A tyrosine on a helix of MG376, an uncharacterized protein from Mycoplasma genitalium, is the landmark of this site, with phenylalanines, glutamates and lysines nearby. A nanobody against that surface was edited in rounds, each starting from the baseline, meaning the best design up to that point. All structures and outcomes here were computed with a structural model, so they are plausible predictions that have not been checked by measurement.

Target sequence: MLNCVFLEGEIESTKWSHKKTGFLVTIKQKRLFGERSFTDFFVFYANGQLAFELEAYTQKFKTISIEGILRTYLEKRSGIWKTTIEVVKIMKPNSKVMIDYQES

Starting nanobody: DVQLVESGGGLVQAGGSLRLSCAASGFTFSDYYMYWGRQAPGKGREWVSFINPDGSRTAYASSVKGRFTISRDNAKNTLYLQMNNLKPEDTALYYCAKLDIDDDPNLSYSWGQGTQVTVSS

Modelled complex:
Amino acid sequence: MLNCVFLEGEIESTKWSHKKTGFLVTIKQKRLFGERSFTDFFVFYANGQLAFELEAYTQKFKTISIEGILRTYLEKRSGIWKTTIEVVKIMKPNSKVMIDYQES
Amino acid sequence: DVQLVESGGGLVQAGGSLRLSCAASGFTFSDYYMYWGRQAPGKGREWVSFINPDGSRTAYASSVKGRFTISRDNAKNTLYLQMNNLKPEDTALYYCAKLDIDDDPNLSYSWGQGTQVTVSS
Repeated sequence: MLNCVFLEGEIESTKWSHKKTGFLVTIKQKRLFGERSFTDFFVFYANGQLAFELEAYTQKFKTISIEGILRTYLEKRSGIWKTTIEVVKIMKPNSKVMIDYQES
Repeated sequence: DVQLVESGGGLVQAGGSLRLSCAASGFTFSDYYMYWGRQAPGKGREWVSFINPDGSRTAYASSVKGRFTISRDNAKNTLYLQMNNLKPEDTALYYCAKLDIDDDPNLSYSWGQGTQVTVSS
């Protein structure tokens, strides 16, 4: 089944998960709407080998592009399903892999 | 030229132990994330363990966690894998690798030739 996310942004912060099994990266994206500016913050993570690759990458560069997949978990305290982004691959910046959704 | 030379493989009975070594040259070893991988016949390459430059952080594949220990000696430019309680499914060519990140940026690995580990029952 289709489940794919492509994101690029400025690295805002990084951390290892509480259990130290996953490495989390928060990126920010600025978007303009007329003269107004909005900032979106996205969190994605990886485990295992890719977690270490993410850590090494984010220590060296200010921006990052990733291919990921959406995952969900149940937040036990609230009973609400939360969505998170699991990294599949670190992409080159300015990759043409993002899909342009345009009128046609 | 980057060189990674693995040693310490061999034939061992199930339940036994081996210690693998990877001698590194041609780069500043202490600057790099290092990793052990393995490949069994007819299977793809499988990561085994990762270690960061100063050795303070390690990770393991679930299949080896609790049995294998990665370490490094930056003074000797050597990466190690202590393998305990070996099982027949651990039979593989074991290789070390250096994680490279260039300015373009690309992630890639420089690999050693590998050392064969064979675990018999």

Numbering runs sequentially along each chain and follows no antibody scheme. At the start, I101 and P105 in the binder's CDR3 lay against that tyrosine, target Y57, and the nearby F61. Binder Y33 in CDR1, along with F50, R57 and A59 in CDR2, gathered around target F52, while binder L99 and Y109 met target E53.

Round 1 tried L99→Y in CDR3, and predicted affinity decreased. The leucine had rested against target E53. With tyrosine there, the model could not place the binder reliably, so there were no new contacts to compare. A longer, rigid ring may simply have lacked room, and L99 stayed.

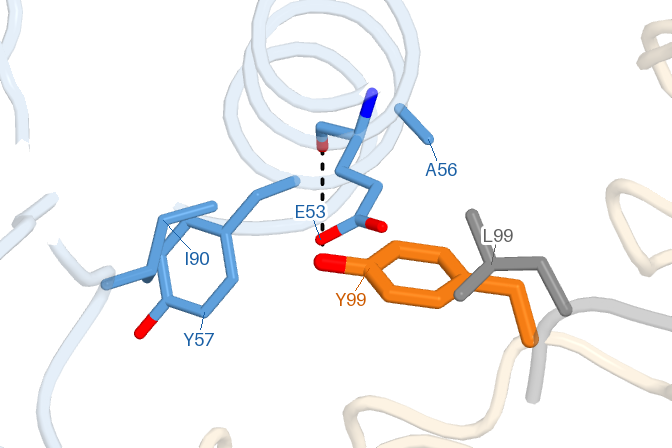
Binder L99→Y beside target E53, A56, Y57 and I90, with the old side chain in gray, the new one in orange and target residues in blue. Only one of the repeated predictions is pictured each time, with dashes for its possible hydrogen bonds; only those that persist from model to model count as bonds in the text.

Round 2 made the CDR3 swap P105→R, which was strongly favored by the calculation. Proline had sat against target Y57, F61 and P93. Arginine kept those contacts and added hydrogen bonds to target Y57 and to both the side chain and backbone of T63. Its aliphatic stem probably stood in for the proline ring, while its guanidinium reached polar groups to which proline cannot donate. Nearby, binder D104 traded its salt bridge with target K92 for a backbone hydrogen bond, and binder L107 moved from target I90 to E53. R105 entered the baseline.

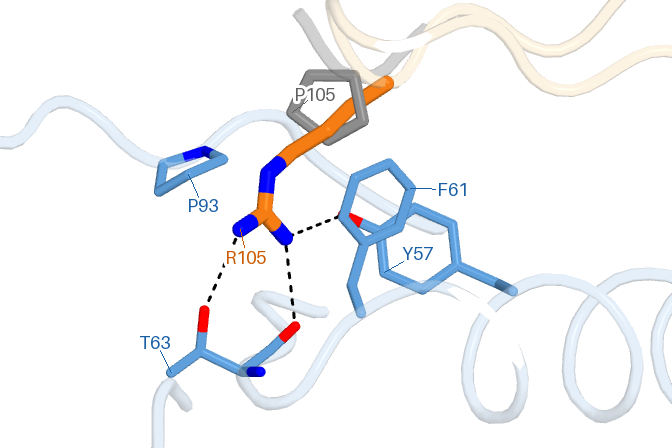
Binder P105→R with target Y57, F61, T63 and P93.

Round 3 combined D103→E, D104→E and N106→D in CDR3, and predicted affinity was essentially unchanged. Binder D103 had formed a salt bridge with target K60, and D104 a backbone hydrogen bond with target K92; the longer glutamates only grazed those lysines. Binder position 106, meanwhile, went from a hydrogen bond to a salt bridge with K92. Gains and losses may have cancelled, or none may have mattered much. The swaps were not kept.

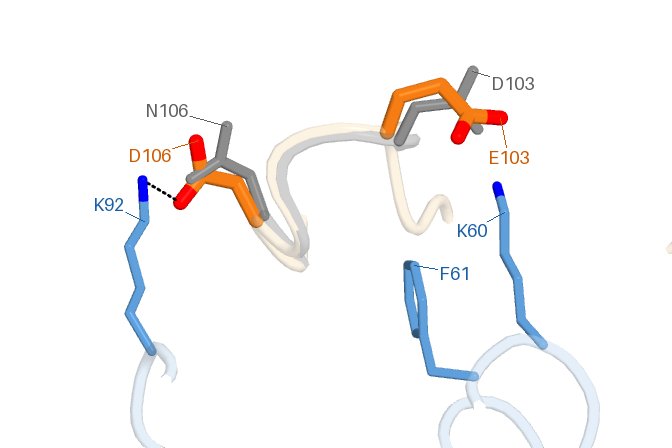
Binder D103→E and N106→D with target K60, F61 and K92.

In round 4, Y109→K toward the end of CDR3 was computed to be unfavorable. The tyrosine had hydrogen-bonded to target Q49 and E53 while leaning on E53. Lysine formed a salt bridge with E53 and engaged the target's C-terminal tail at Y101, Q102 and S104, but binder W47 lost touch with target G48, and binder L107 with E53. The new charge pair and tail contacts apparently did not replace a ring that both packed and hydrogen-bonded on the helix. The baseline kept Y109.

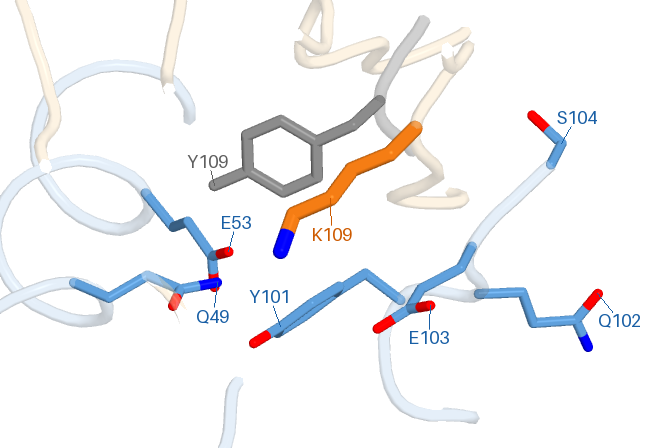
Binder Y109→K with target Q49, E53, Y101, Q102, E103 and S104.

Round 5 introduced I101→W in CDR3, leaving the design less likely to bind, by the model. Isoleucine had contacted target A56, Y57, K60 and F61, with a backbone hydrogen bond to K60. Tryptophan retained only Y57 and F61, and the polar links from binder D103, D104 and N106 to target K60 and K92 disappeared. In this background, the bulky indole seems to have disturbed the loop, and it was not carried forward.

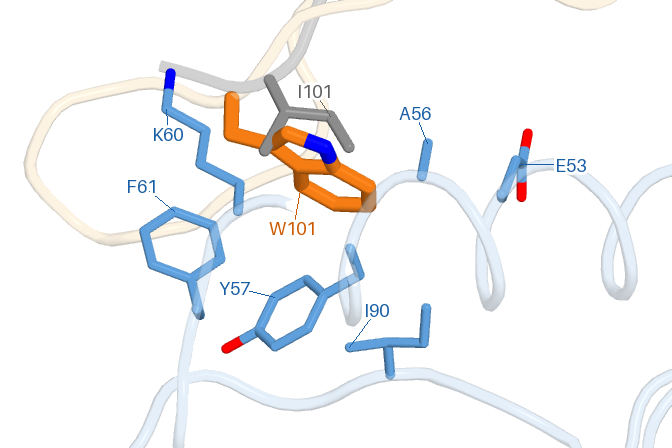
Binder I101→W with target E53, A56, Y57, K60, F61 and I90.

Round 6 changed all three CDRs with Y33→M, R57→I and R105→H, and was slightly disfavored by the calculation. Methionine kept target F52 but gave up the tyrosine's contact with A56 and hydrogen bonds to E55 and Q59. Isoleucine still lay on target W16 and F52 and added K20. Histidine preserved the packing and the hydrogen bond to target Y57, but no longer reached T63. Lost hydrogen bonds are a reasonable explanation, though no single swap can be blamed. The baseline stood.

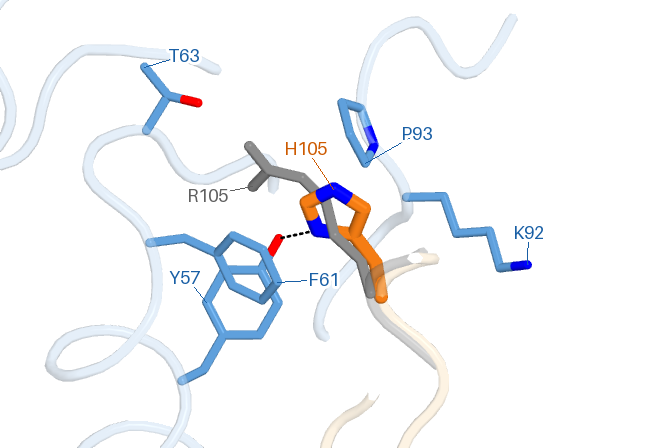
Binder R105→H with target Y57, F61, T63, K92 and P93.

Round 7 joined A59→L in CDR2 with D100→E and I101→W in CDR3, and predicted affinity increased. Where alanine had touched only target F52, leucine also reached W16 and G48. Binder position 100 had no lasting target contact with either acid. This time the tryptophan settled against target A56, Y57 and I90 and hydrogen-bonded to the backbone of E53, while the backbone hydrogen bond to K60 survived.

The same indole therefore sat differently than in round 5, perhaps because its companion swaps altered the loop or its approach. This round alone could not divide the credit, and all three swaps joined the baseline.

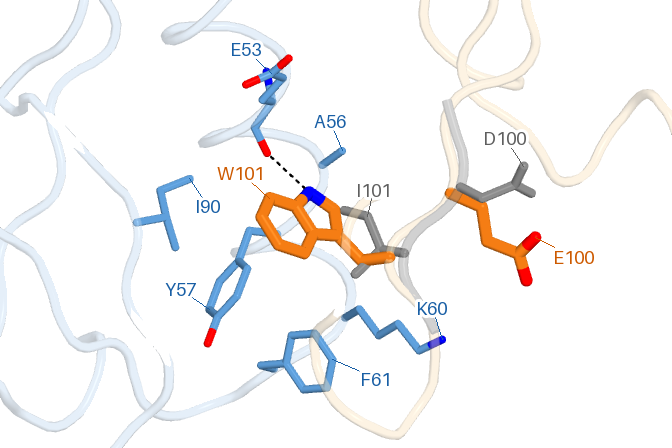
Binder I101→W and D100→E with target E53, A56, Y57, K60, F61 and I90.

Round 8 tested W101→R, which was computed to be highly unfavorable. The indole's contacts with target E53, A56, Y57 and I90 gave way to a complex too uncertain to interpret. Arginine can also donate hydrogen bonds, but its charge was probably ill suited to a largely nonpolar patch beside target K60. W101 remained.

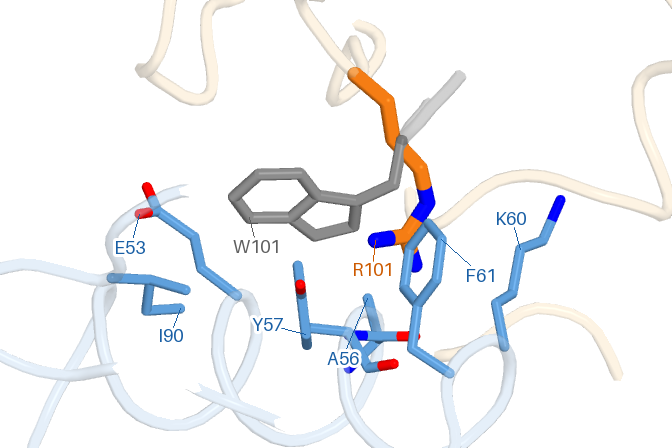
Binder W101→R with target E53, A56, Y57, K60, F61 and I90.

With D104→F in round 9, predicted affinity decreased slightly. The CDR3 aspartate only brushed target K92 in this comparison, and phenylalanine made similarly faint contact with target K92 and Q102. Binder D103 gained a backbone hydrogen bond to target Q102. These contacts do not explain the small decline, and the swap was dropped.

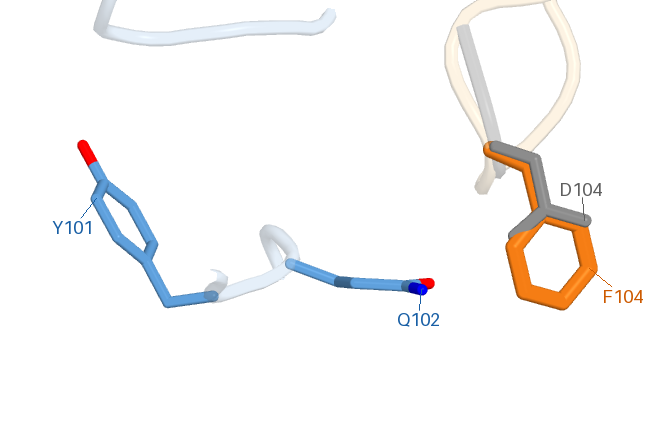
Binder D104→F with target Y101 and Q102.

Round 10 made Y35→L in CDR1, which was slightly favored by the calculation. The tyrosine had only skimmed target Q49, and leucine made no persistent target contact. Any benefit was presumably indirect, perhaps through packing within the nanobody, since the interface contacts do not account for it. L35 became part of the baseline.

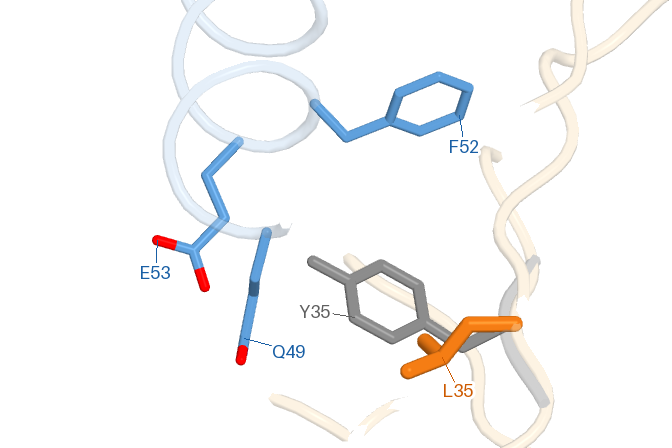
Binder Y35→L with target Q49, F52 and E53.

In round 11, D104→Y was computed to be about neutral. The aspartate's backbone hydrogen bond with target K92 was replaced by a glancing contact from tyrosine. That bond had already come and gone between models, which suggests it contributed little. The baseline retained D104.

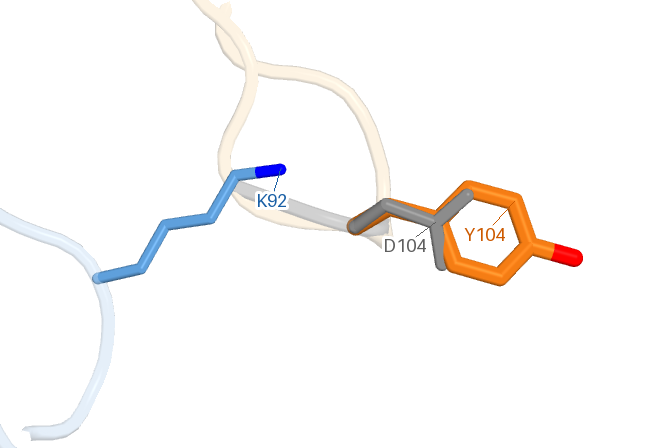
Binder D104→Y with target K92.

Round 12 brought together F50→W and L59→N in CDR2 and L99→E in CDR3, making the design far less likely to bind, by the model. Binder F50 and L59 had covered target G48, Q49 and F52 between them, and L99 had lain on target E53. Afterward the nanobody docked differently: tryptophan met target Q59 and K60, asparagine hydrogen-bonded to Q59, and glutamate paired with K60.

Disrupting the nonpolar cover on target F52 and placing an acid beside E53 could each have encouraged the move, but their effects were not separated. New polar contacts can mislead when they come at the price of the original docking, and none of these swaps was kept.

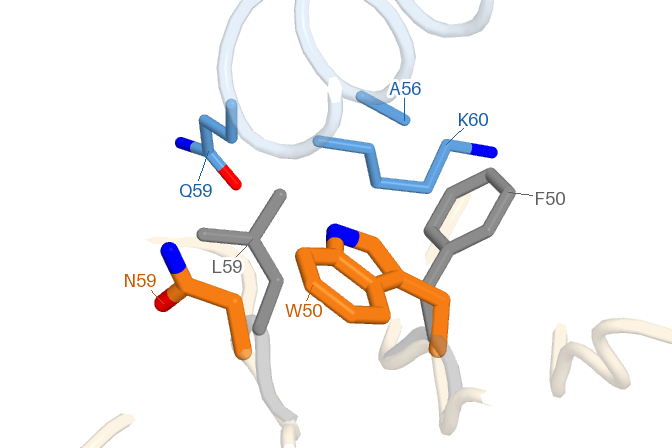
Binder F50→W and L59→N with target A56, Q59 and K60, the old binder superimposed on the new pose.

Round 13 tried D104→E alone, and the calculation showed no real preference. As with tyrosine, the backbone hydrogen bond to target K92 gave way to marginal contact. Keeping the negative charge did no better than losing it, so charge at this position appeared unimportant. The baseline did not change.

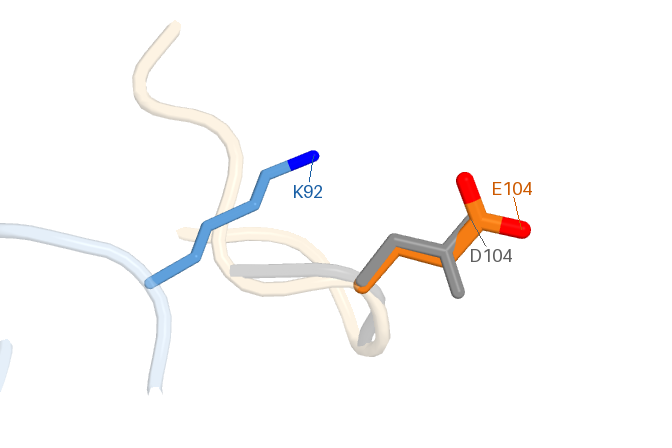
Binder D104→E with target K92.

Round 14 made W101→M, and predicted affinity decreased sharply. Methionine contacted target A56, Y57, K60 and F61 and kept the backbone hydrogen bond to K60, but lacked the indole's contact with I90 and its bond to the E53 backbone. Other links went too: binder D103 lost its salt bridge to target K60, and binder R105 and N106 lost hydrogen bonds to target Y57 and K92, respectively. A flexible side chain may have supported the loop less well than the rigid ring. Tryptophan stayed.

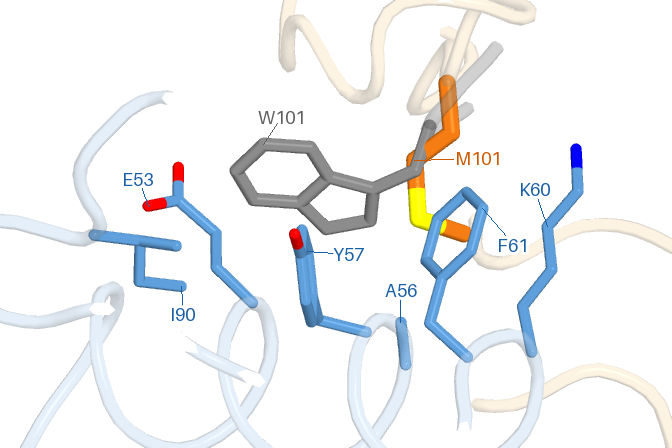
Binder W101→M with target E53, A56, Y57, K60, F61 and I90.

Round 15 restored the starting residue with W101→I, which was disfavored by the calculation. Isoleucine resumed its contacts with target A56, Y57, K60 and F61, without reaching I90 or bonding to the E53 backbone. The loop's other polar links survived, possibly explaining why it cost less than methionine. This single swap showed that the model preferred tryptophan in the current background, the reverse of round 5, and W101 was retained.

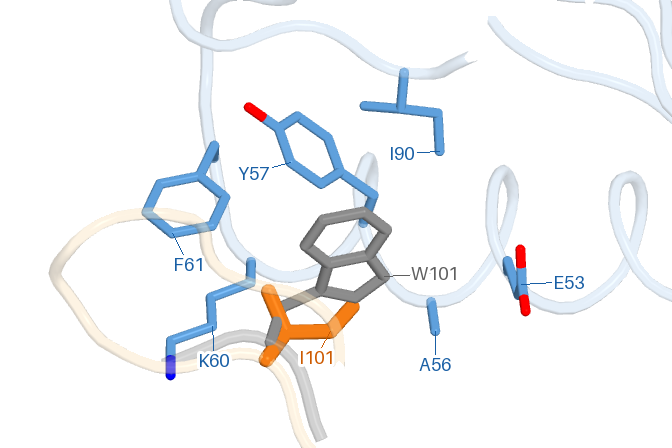
Binder W101→I with target E53, A56, Y57, K60, F61 and I90.

In round 16, D103→M in CDR3 left predicted affinity about where it was. The salt bridge to target K60 dwindled to a light touch, while binder W101 gained packing against target E53 and F61. Either that compensated or the salt bridge was worth little, as is common for pairs exposed to water. The swap was not adopted.

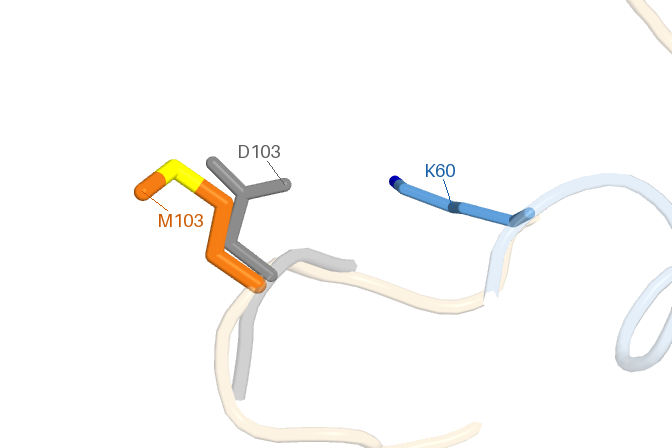
Binder D103→M with target K60.

The best design overall was the baseline set in round 10, carrying Y35→L, A59→L, D100→E, I101→W and P105→R. By the model it was far more likely to bind than the starting nanobody, although confidence in its predicted interface was only moderate.

Final nanobody: DVQLVESGGGLVQAGGSLRLSCAASGFTFSDYYMLWGRQAPGKGREWVSFINPDGSRTLYASSVKGRFTISRDNAKNTLYLQMNNLKPEDTALYYCAKLEWDDDRNLSYSWGQGTQVTVSS

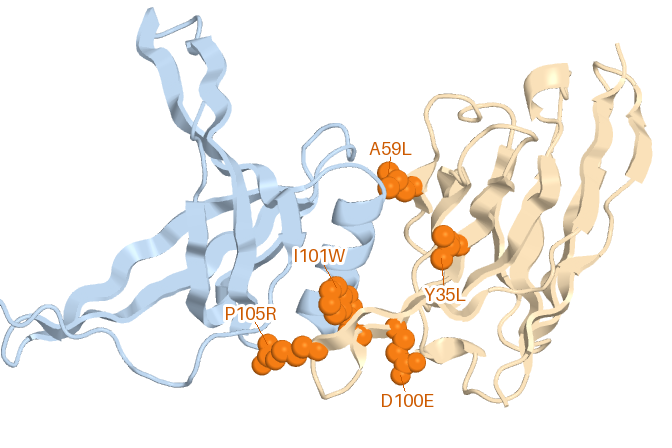
The whole final complex, with the target in pale blue, the binder in pale orange and side chains that differ from the start as orange spheres.

Against this target, the predictions favored a CDR3 that held target Y57 through binder positions 101 and 105, with side chains that both pack and donate hydrogen bonds. Arginine at 105 gave the clearest single gain, lying along target Y57, F61 and P93 and reaching T63. Tryptophan at 101 covered target A56, Y57 and I90 and bonded to the E53 backbone, but was favored only in designs that also carried binder L59 and E100.

Around that core, the favored designs kept nonpolar binder F50 and L59 over target F52, binder Y33 bonded to target E55, binder L99 against target E53, and binder Y109 bridging target Q49 and E53. Leucine was marginally preferred at binder position 35, while swaps at binder 103, 104 and 106 changed little. The predictions argued against tyrosine at binder 99, lysine at 109, replacing a well-seated W101 with arginine, methionine or isoleucine, and combinations that trade the packing on target F52 and E53 for polar contacts elsewhere.